# Nanobody replacements against a Chloroflexota TRAM domain-containing protein

The target, a TRAM domain-containing protein from Chloroflexota: MAIYKVSYVVIGRAHPGTIVNLDHRPGAGERVTLGDEDFIVVEVIDLMPPRGDFHFIHATCRPLNENEK

The starting binder, a 122-residue nanobody: QVQLVESGGGLVQPGGSLRLSCAASGFTFSDYLMTWVRQAPGKGPEWIADIWFDGDTARDDSTKGRFTISRDNAKNTLYLQMTSLKPEDTALYYCTATRFPIYPGGRSPEYRGPGTQVTVSS

Backbone model:
Amino acid sequence: MAIYKVSYVVIGRAHPGTIVNLDHRPGAGERVTLGDEDFIVVEVIDLMPPRGDFHFIHATCRPLNENEK
Amino acid sequence: QVQLVESGGGLVQPGGSLRLSCAASGFTFSDYLMTWVRQAPGKGPEWIADIWFDGDTARDDSTKGRFTISRDNAKNTLYLQMTSLKPEDTALYYCTATRFPIYPGGRSPEYRGPGTQVTVSS
């Protein structure tokens, strides 16, 4: 069973980011909650080829626009 | 100053065992993904195993069941227990340390040690 180690990083403001285990690869355009705030994933890249059952994902997020709030 | 120093390599007969250590200093060891890699002469680097800061491990299938990665965060030390060694395991073994989360653009600092030689021969 695949395990996705996902590093979420926020651009456009200070935010600590987070690392989570998911059972799927996050998609661009996806809304994600990091702490008590929502963001939109804008870019998803593989950091390295899968190793064992693990996939290594970096997801860059942005704050919501006014019409997304 | 970041430092990774491997030890425990040497000459061993086929079927033998070795335990490699990677002593770390200069960073918060418990925040890093630790990895063992080996490189035989004339070949590219070959990933062996990862151990994450949350304790999750991943191992290459070719050494699965013979090699076990572990870490002792109190001693800032990474280990690789090798058993049933074969001549094809002969290589320079080194550790790496990678910080998560990654910088924007998907790049993360990676530190690596000089390695310790493992030679499996009669």

The site lay across the target's strands and adjoining loops. It mixed hydrophobic side chains, including V9, I11, I19, L47, M48, F54 and F56, with polar and charged ones such as K5, S7, N21, R51, D53 and H58.

Nothing was measured at the bench; all structures and effects on binding were computed. Each round altered the best design so far, called the template. Replacements always refer to the binder, and numbering is sequential along each chain, with no antibody scheme.

## Round 1: W52F and P104A

The W52F, P104A variant was predicted to be an equivalent binder. It trimmed an aromatic in CDR2 and removed a proline from CDR3. Neither it nor the start could be placed reliably on the target, and the start remained the template.

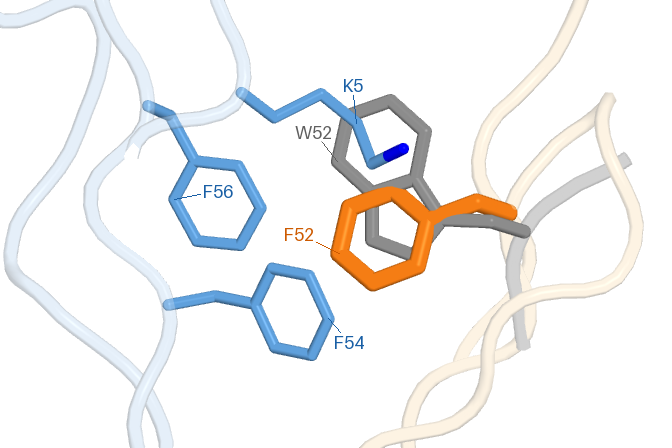
W52F near target K5, F54 and F56, with the old side chain gray, the new one orange and target residues blue. Only one of the repeated predictions is pictured each time, with dashes for its possible hydrogen bonds; the text follows the consensus of the predictions, so the two can differ.

## Round 2: D54T, R59H and P104V

Against the template, D54T, R59H and P104V were computed to be worse. CDR2 lost an acid and an arginine, while CDR3 gained a branched side chain. With the pose still uncertain, no contact could explain the decline.

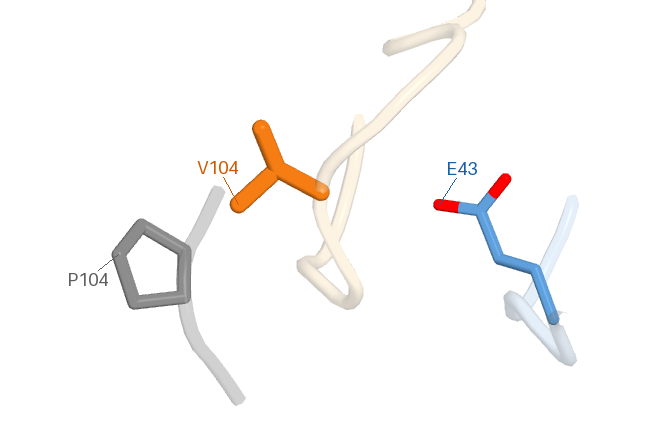
P104V and target E43, with the old binder laid onto the new pose.

## Round 3: D54E, A58R and G105E

Together, D54E, A58R and G105E hurt predicted binding. They lengthened a CDR2 acid and put large charged groups at small positions in CDR2 and CDR3. Again there was no dependable interface to interpret.

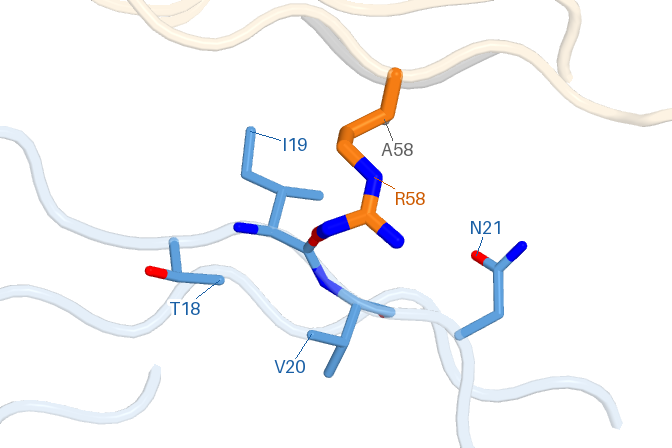
A58R beside target T18, I19, V20 and N21, with the old binder laid onto the new pose.

## Round 4: T35I, D54E and F100L

With T35I, D54E and F100L, expected affinity fell below the template's. CDR1 lost a hydroxyl, the CDR2 acid grew longer and CDR3 lost an aromatic ring. The pose stayed unresolved, as did the cause.

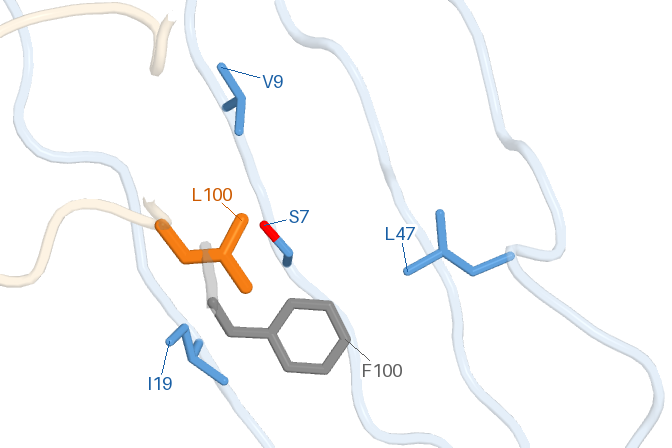
F100L among target S7, V9, I19 and L47.

## Round 5: F53L, I102L and G106E

Under F53L, I102L and G106E, modelled binding was essentially unaffected. The leucines kept their CDR2 and CDR3 positions hydrophobic, and the glutamate added charge to CDR3. No convincing pose emerged, and the template stood.

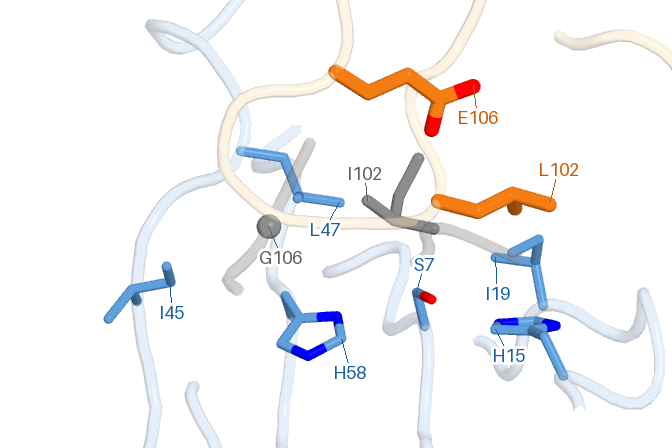
I102L and G106E with target S7, H15, I19, I45, L47 and H58.

## Round 6: L33F, D54R and P104T

The L33F, D54R, P104T variant was predicted to be an impaired binder. It enlarged a CDR1 side chain, reversed a CDR2 charge and removed a CDR3 proline, without settling the pose. Every variant lacking binder D54 had now fared worse, which hinted that the aspartate mattered.

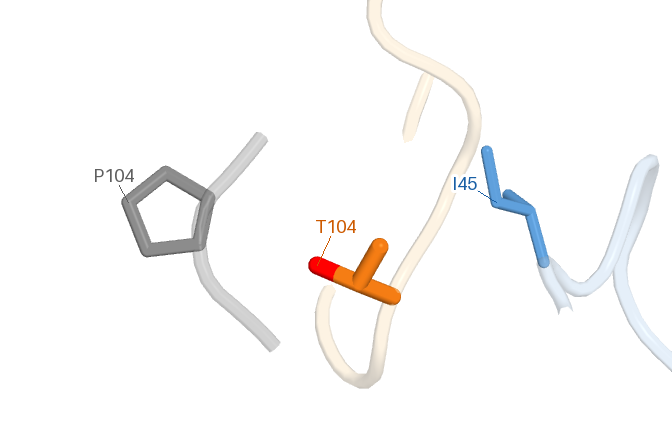
P104T and target I45, with the old binder laid onto the new pose.

## Round 7: T98F and I102F

Compared with the template, T98F and I102F were computed to be better, and both were carried forward. The nanobody now had a credible pose. In CDR3, F98 rested against target M48, while F102 lay against target L47 and H58 and made backbone hydrogen bonds with target S7 and H58. The rings plausibly gave the loop enough nonpolar surface to settle on this patch, though neither was tested alone.

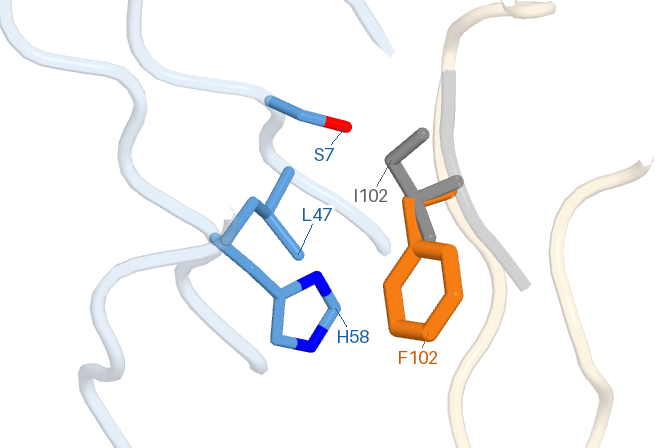
I102F with target S7, L47 and H58.

## Round 8: D54N and Y103F

The D54N and Y103F replacements hurt predicted binding and were dropped. In the template, binder D54 formed a salt bridge with target K5, and binder Y103 grazed target V9. The variant no longer had a reliable pose. Neutralizing the acid was a likely cause, but the missing tyrosine hydroxyl could have contributed.

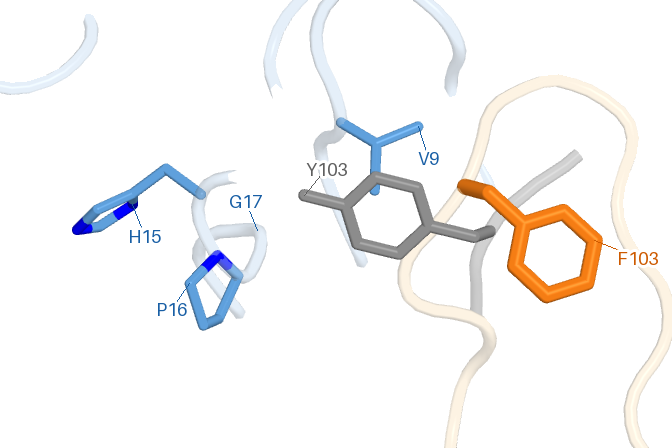
Y103F with target V9, H15, P16 and G17.

## Round 9: F53L

With F53L alone, expected affinity improved greatly, making this the new template. In CDR2, F53 had leaned on target I19, whereas the leucine made no persistent contact. Binder W52 now reached target I19 and left target F56, binder D50 met target F54, and framework W47 met target G52. Binder D54 lost its salt bridge to target K5, and binder D56 its packing there.

The smaller side chain may have let the neighboring surface seat better. It had brought no evident gain in round 5, with different companions and before the CDR3 phenylalanines were added, so its benefit apparently depended on context.

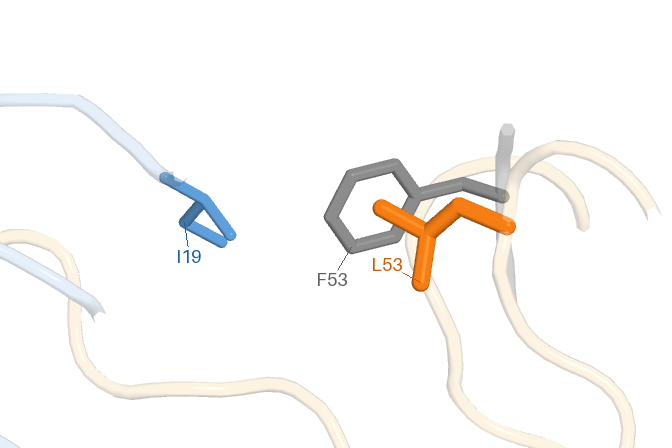
F53L beside target I19.

## Round 10: T57S, F102P and Y103H

Under T57S, F102P and Y103H, modelled binding was far worse. The original contacts were light: binder T57 brushed target F54, binder F102 skimmed target V9, G17 and I19, and binder Y103 just reached target V9. Yet the pose became unreliable. Proline restricts the backbone and removes its amide hydrogen, so it may have distorted CDR3.

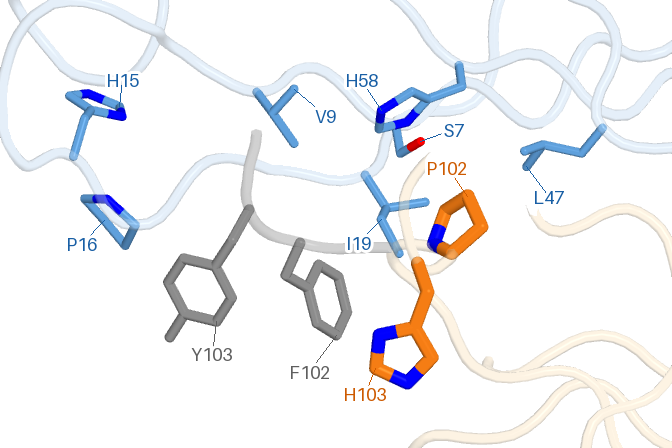
F102P and Y103H near target S7, V9, I19, L47 and H58, with the variant laid onto the earlier design's pose.

## Round 11: T35E, D54G and P101M

The T35E, D54G, P101M variant was predicted to be a severely impaired binder. In CDR1, E35 turned a glancing contact with target R51 into a salt bridge, but binder D50 lost its own bridge to that arginine. The glycine gave up a faint contact with target N21. Binder P101 had sat against target L47 and H58, whereas the methionine lay against target T18 and I19. This suggested a displaced CDR3, with one ion pair merely traded for another.

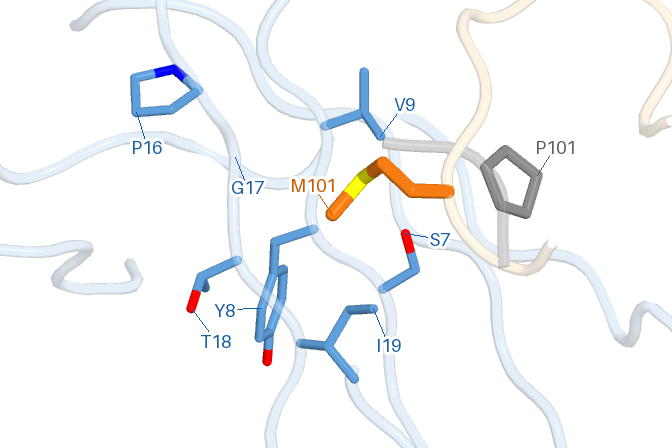
P101M with target S7, V9, T18 and I19.

## Round 12: T57S, F102P and P104G

Against the template, T57S, F102P and P104G were computed to be far worse. Binder P104 had covered target V9 and I11, which glycine has no side chain to do, and the pose again became uncertain. Because T57S and F102P were shared with round 10, the loss could not be pinned on the glycine.

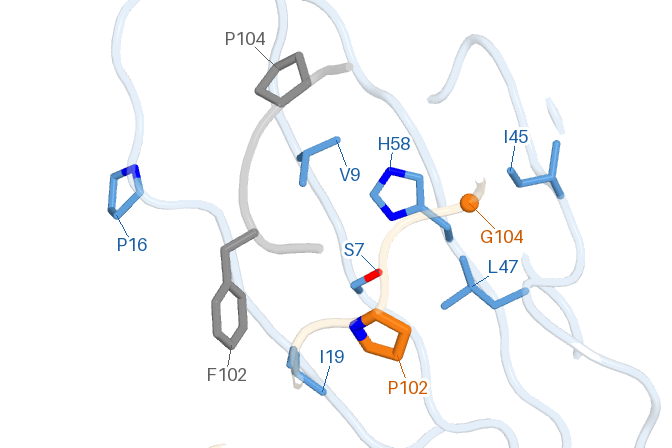
P104G and F102P near target S7, V9, I19, L47 and H58, with the variant laid onto the earlier design's pose.

## Round 13: F98W, P101E and F102V

The CDR3 replacements F98W, P101E and F102V hurt predicted binding badly. The tryptophan kept target M48 but exchanged target L47 for F56, and the valine settled against target V9. The glutamate abandoned the proline's seat on target L47 and H58 and only grazed target I19. Binder W52 also lost target I19, and binder P104 lost target I11. A charged, flexible residue probably suited that seat poorly, although the other changes could share the blame.

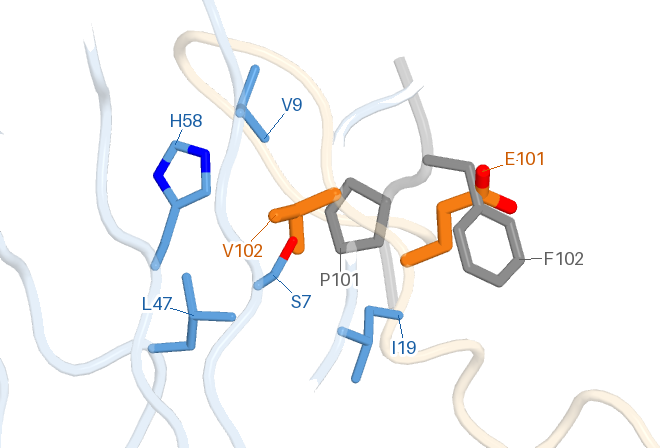
F102V and P101E with target S7, V9, I19, L47 and H58, the old binder laid onto the new pose.

## Round 14: W52F, A58N and F102I

With W52F, A58N and F102I, expected affinity improved, and all three entered the template. Binder N58 kept the alanine's contact with target F54 and added hydrogen bonds to the backbone of target R51 and D53, which a methyl group cannot offer. Binder F52 retained target K5 and I19 while shifting from target F54 to F56. The restored isoleucine nestled against target I19.

Elsewhere, binder T35 gained a hydrogen bond to target R51, and binder D54 regained its bridge to target K5 and bonded to target N21. The richer polar network plausibly explained the gain.

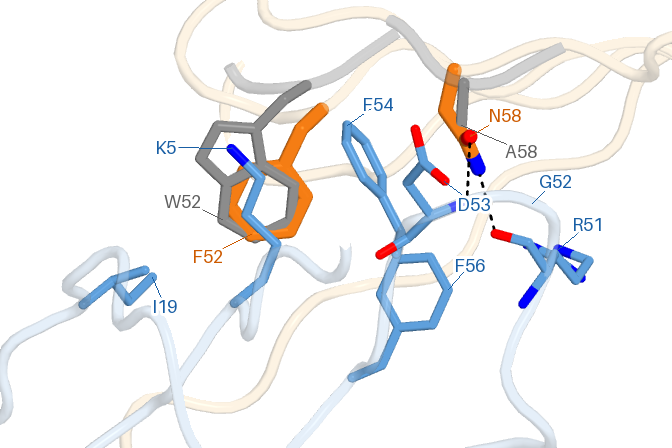
W52F and A58N with target K5, I19, R51, G52, D53, F54 and F56.

## Round 15: L33M, R99K and R107E

Under L33M, R99K and R107E, modelled binding was about the same, so the template stayed. Methionine covered target M48 and F56 as leucine had. Neither CDR3 position engaged the target steadily before or after, which may be why even a charge reversal was tolerated.

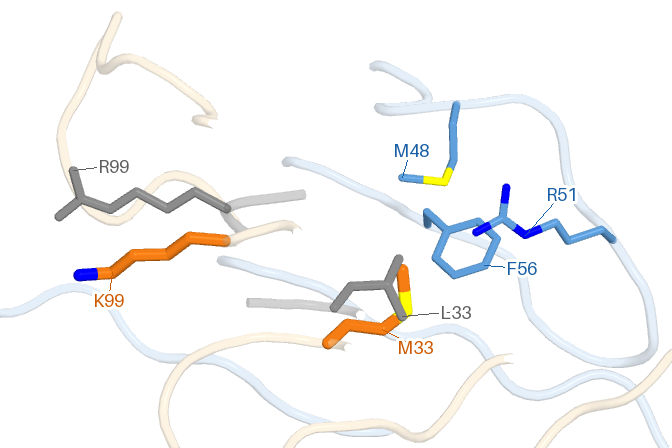
L33M and R99K with target M48, R51 and F56.

## Round 16: S108P

The S108P variant was predicted to be a poorer binder. Neither residue at this CDR3 position held a lasting target contact, so contacts did not explain the result. Proline may have constrained the loop unfavorably.

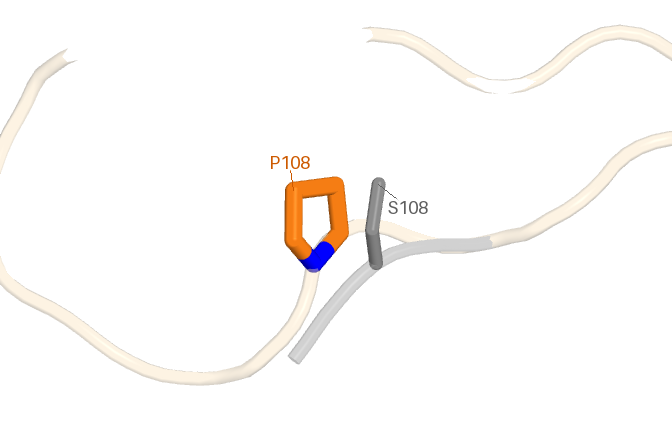
S108P, with no target residue close enough to be drawn.

## Round 17: T57I

Relative to the template, T57I was computed to be equivalent and was not kept. Both branched side chains only brushed target F54, suggesting that this CDR2 hydroxyl was dispensable. Binder L33 lost its packing with target M48, and binder D56 with target F54, at no evident cost.

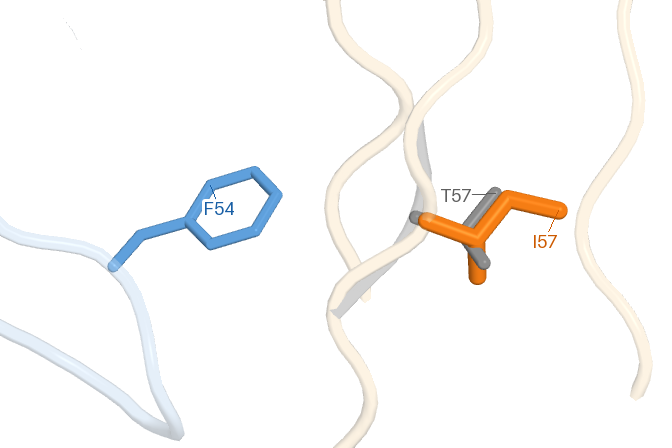
T57I beside target F54.

## Round 18: D56Q and N58I

The CDR2 replacements D56Q and N58I sharply reduced predicted binding. Glutamine offered target K5 a hydrogen bond where aspartate had made a salt bridge, and isoleucine lost the bonds to the backbone of target R51 and D53. Both still lay against target F54, so that packing seemed insufficient by itself. Binder D54 also lost its bridge to target K5, while binder W47 and F52 came away from target G52 and I19, respectively.

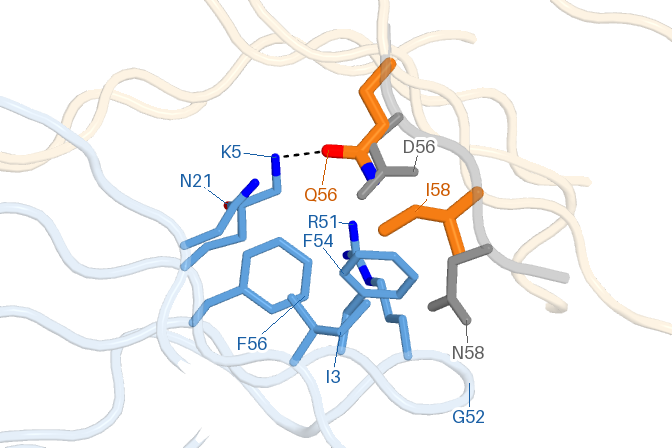
N58I and D56Q with target K5, N21, R51, G52, F54 and F56.

## Round 19: L33M, T57I and P109V

With L33M, T57I and P109V, expected affinity improved over the template, and the set was kept. Binder M33 held target F56 but not M48, binder I57 still skimmed target F54, and binder F52 gained packing against that same ring. CDR3 position 109 had no stable target contact either way. Since the first two replacements had appeared in neutral rounds, removing the proline may have relaxed the loop, but P109V was never isolated.

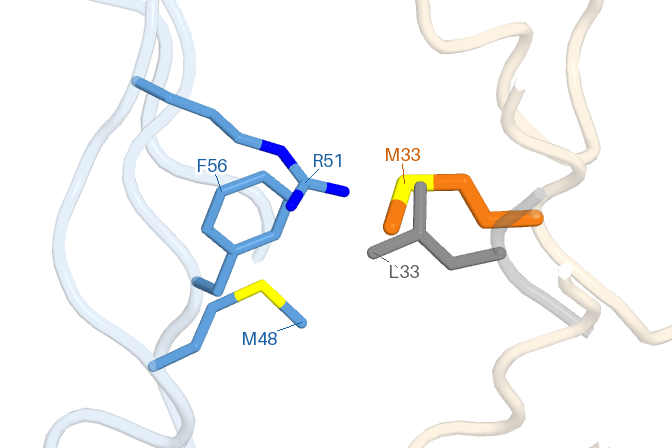
L33M with target M48, R51 and F56.

## The final design and what the target wants

The best design came from round 19: QVQLVESGGGLVQPGGSLRLSCAASGFTFSDYMMTWVRQAPGKGPEWIADIFLDGDINRDDSTKGRFTISRDNAKNTLYLQMTSLKPEDTALYYCTAFRFPIYPGGRSVEYRGPGTQVTVSS

It carried L33M, W52F, F53L, T57I, A58N, T98F and P109V. Its interface was confidently modelled, and its predicted binding was far better than the start's.

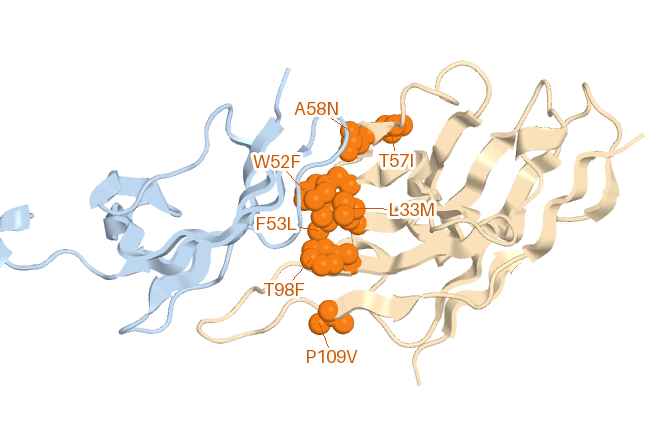
The whole final complex, with the target pale blue, the binder pale orange and side chains that differ from the start as orange spheres.

The predictions favored a hydrophobic CDR3 spread across the site: binder F98 on target L47 and M48, binder F100 among target K5, S7, I19, L47 and F56, and binder I102 on target I19. Proline suited binder position 101, against target L47 and H58 with a backbone bond to target S7, and position 104, over target V9 and I11. Binder M33 and the aromatic F52 extended this surface, with framework W47 against target R51 and G52. At binder position 53, leucine in place of phenylalanine gave the only gain traced to a single replacement.

They also favored matched polar partners: aspartates at binder 54 and 56 for target K5, binder D50 and T35 for target R51, and an amide at binder 58 for the target's loop backbone.

The changes to avoid, on these predictions, were removing those aspartates at binder 54 and 56 or the amide at 58, replacing binder P101, and introducing proline at binder 102 or 108. Only S108P among these was tested alone, so the rest remain inferences from combined replacements.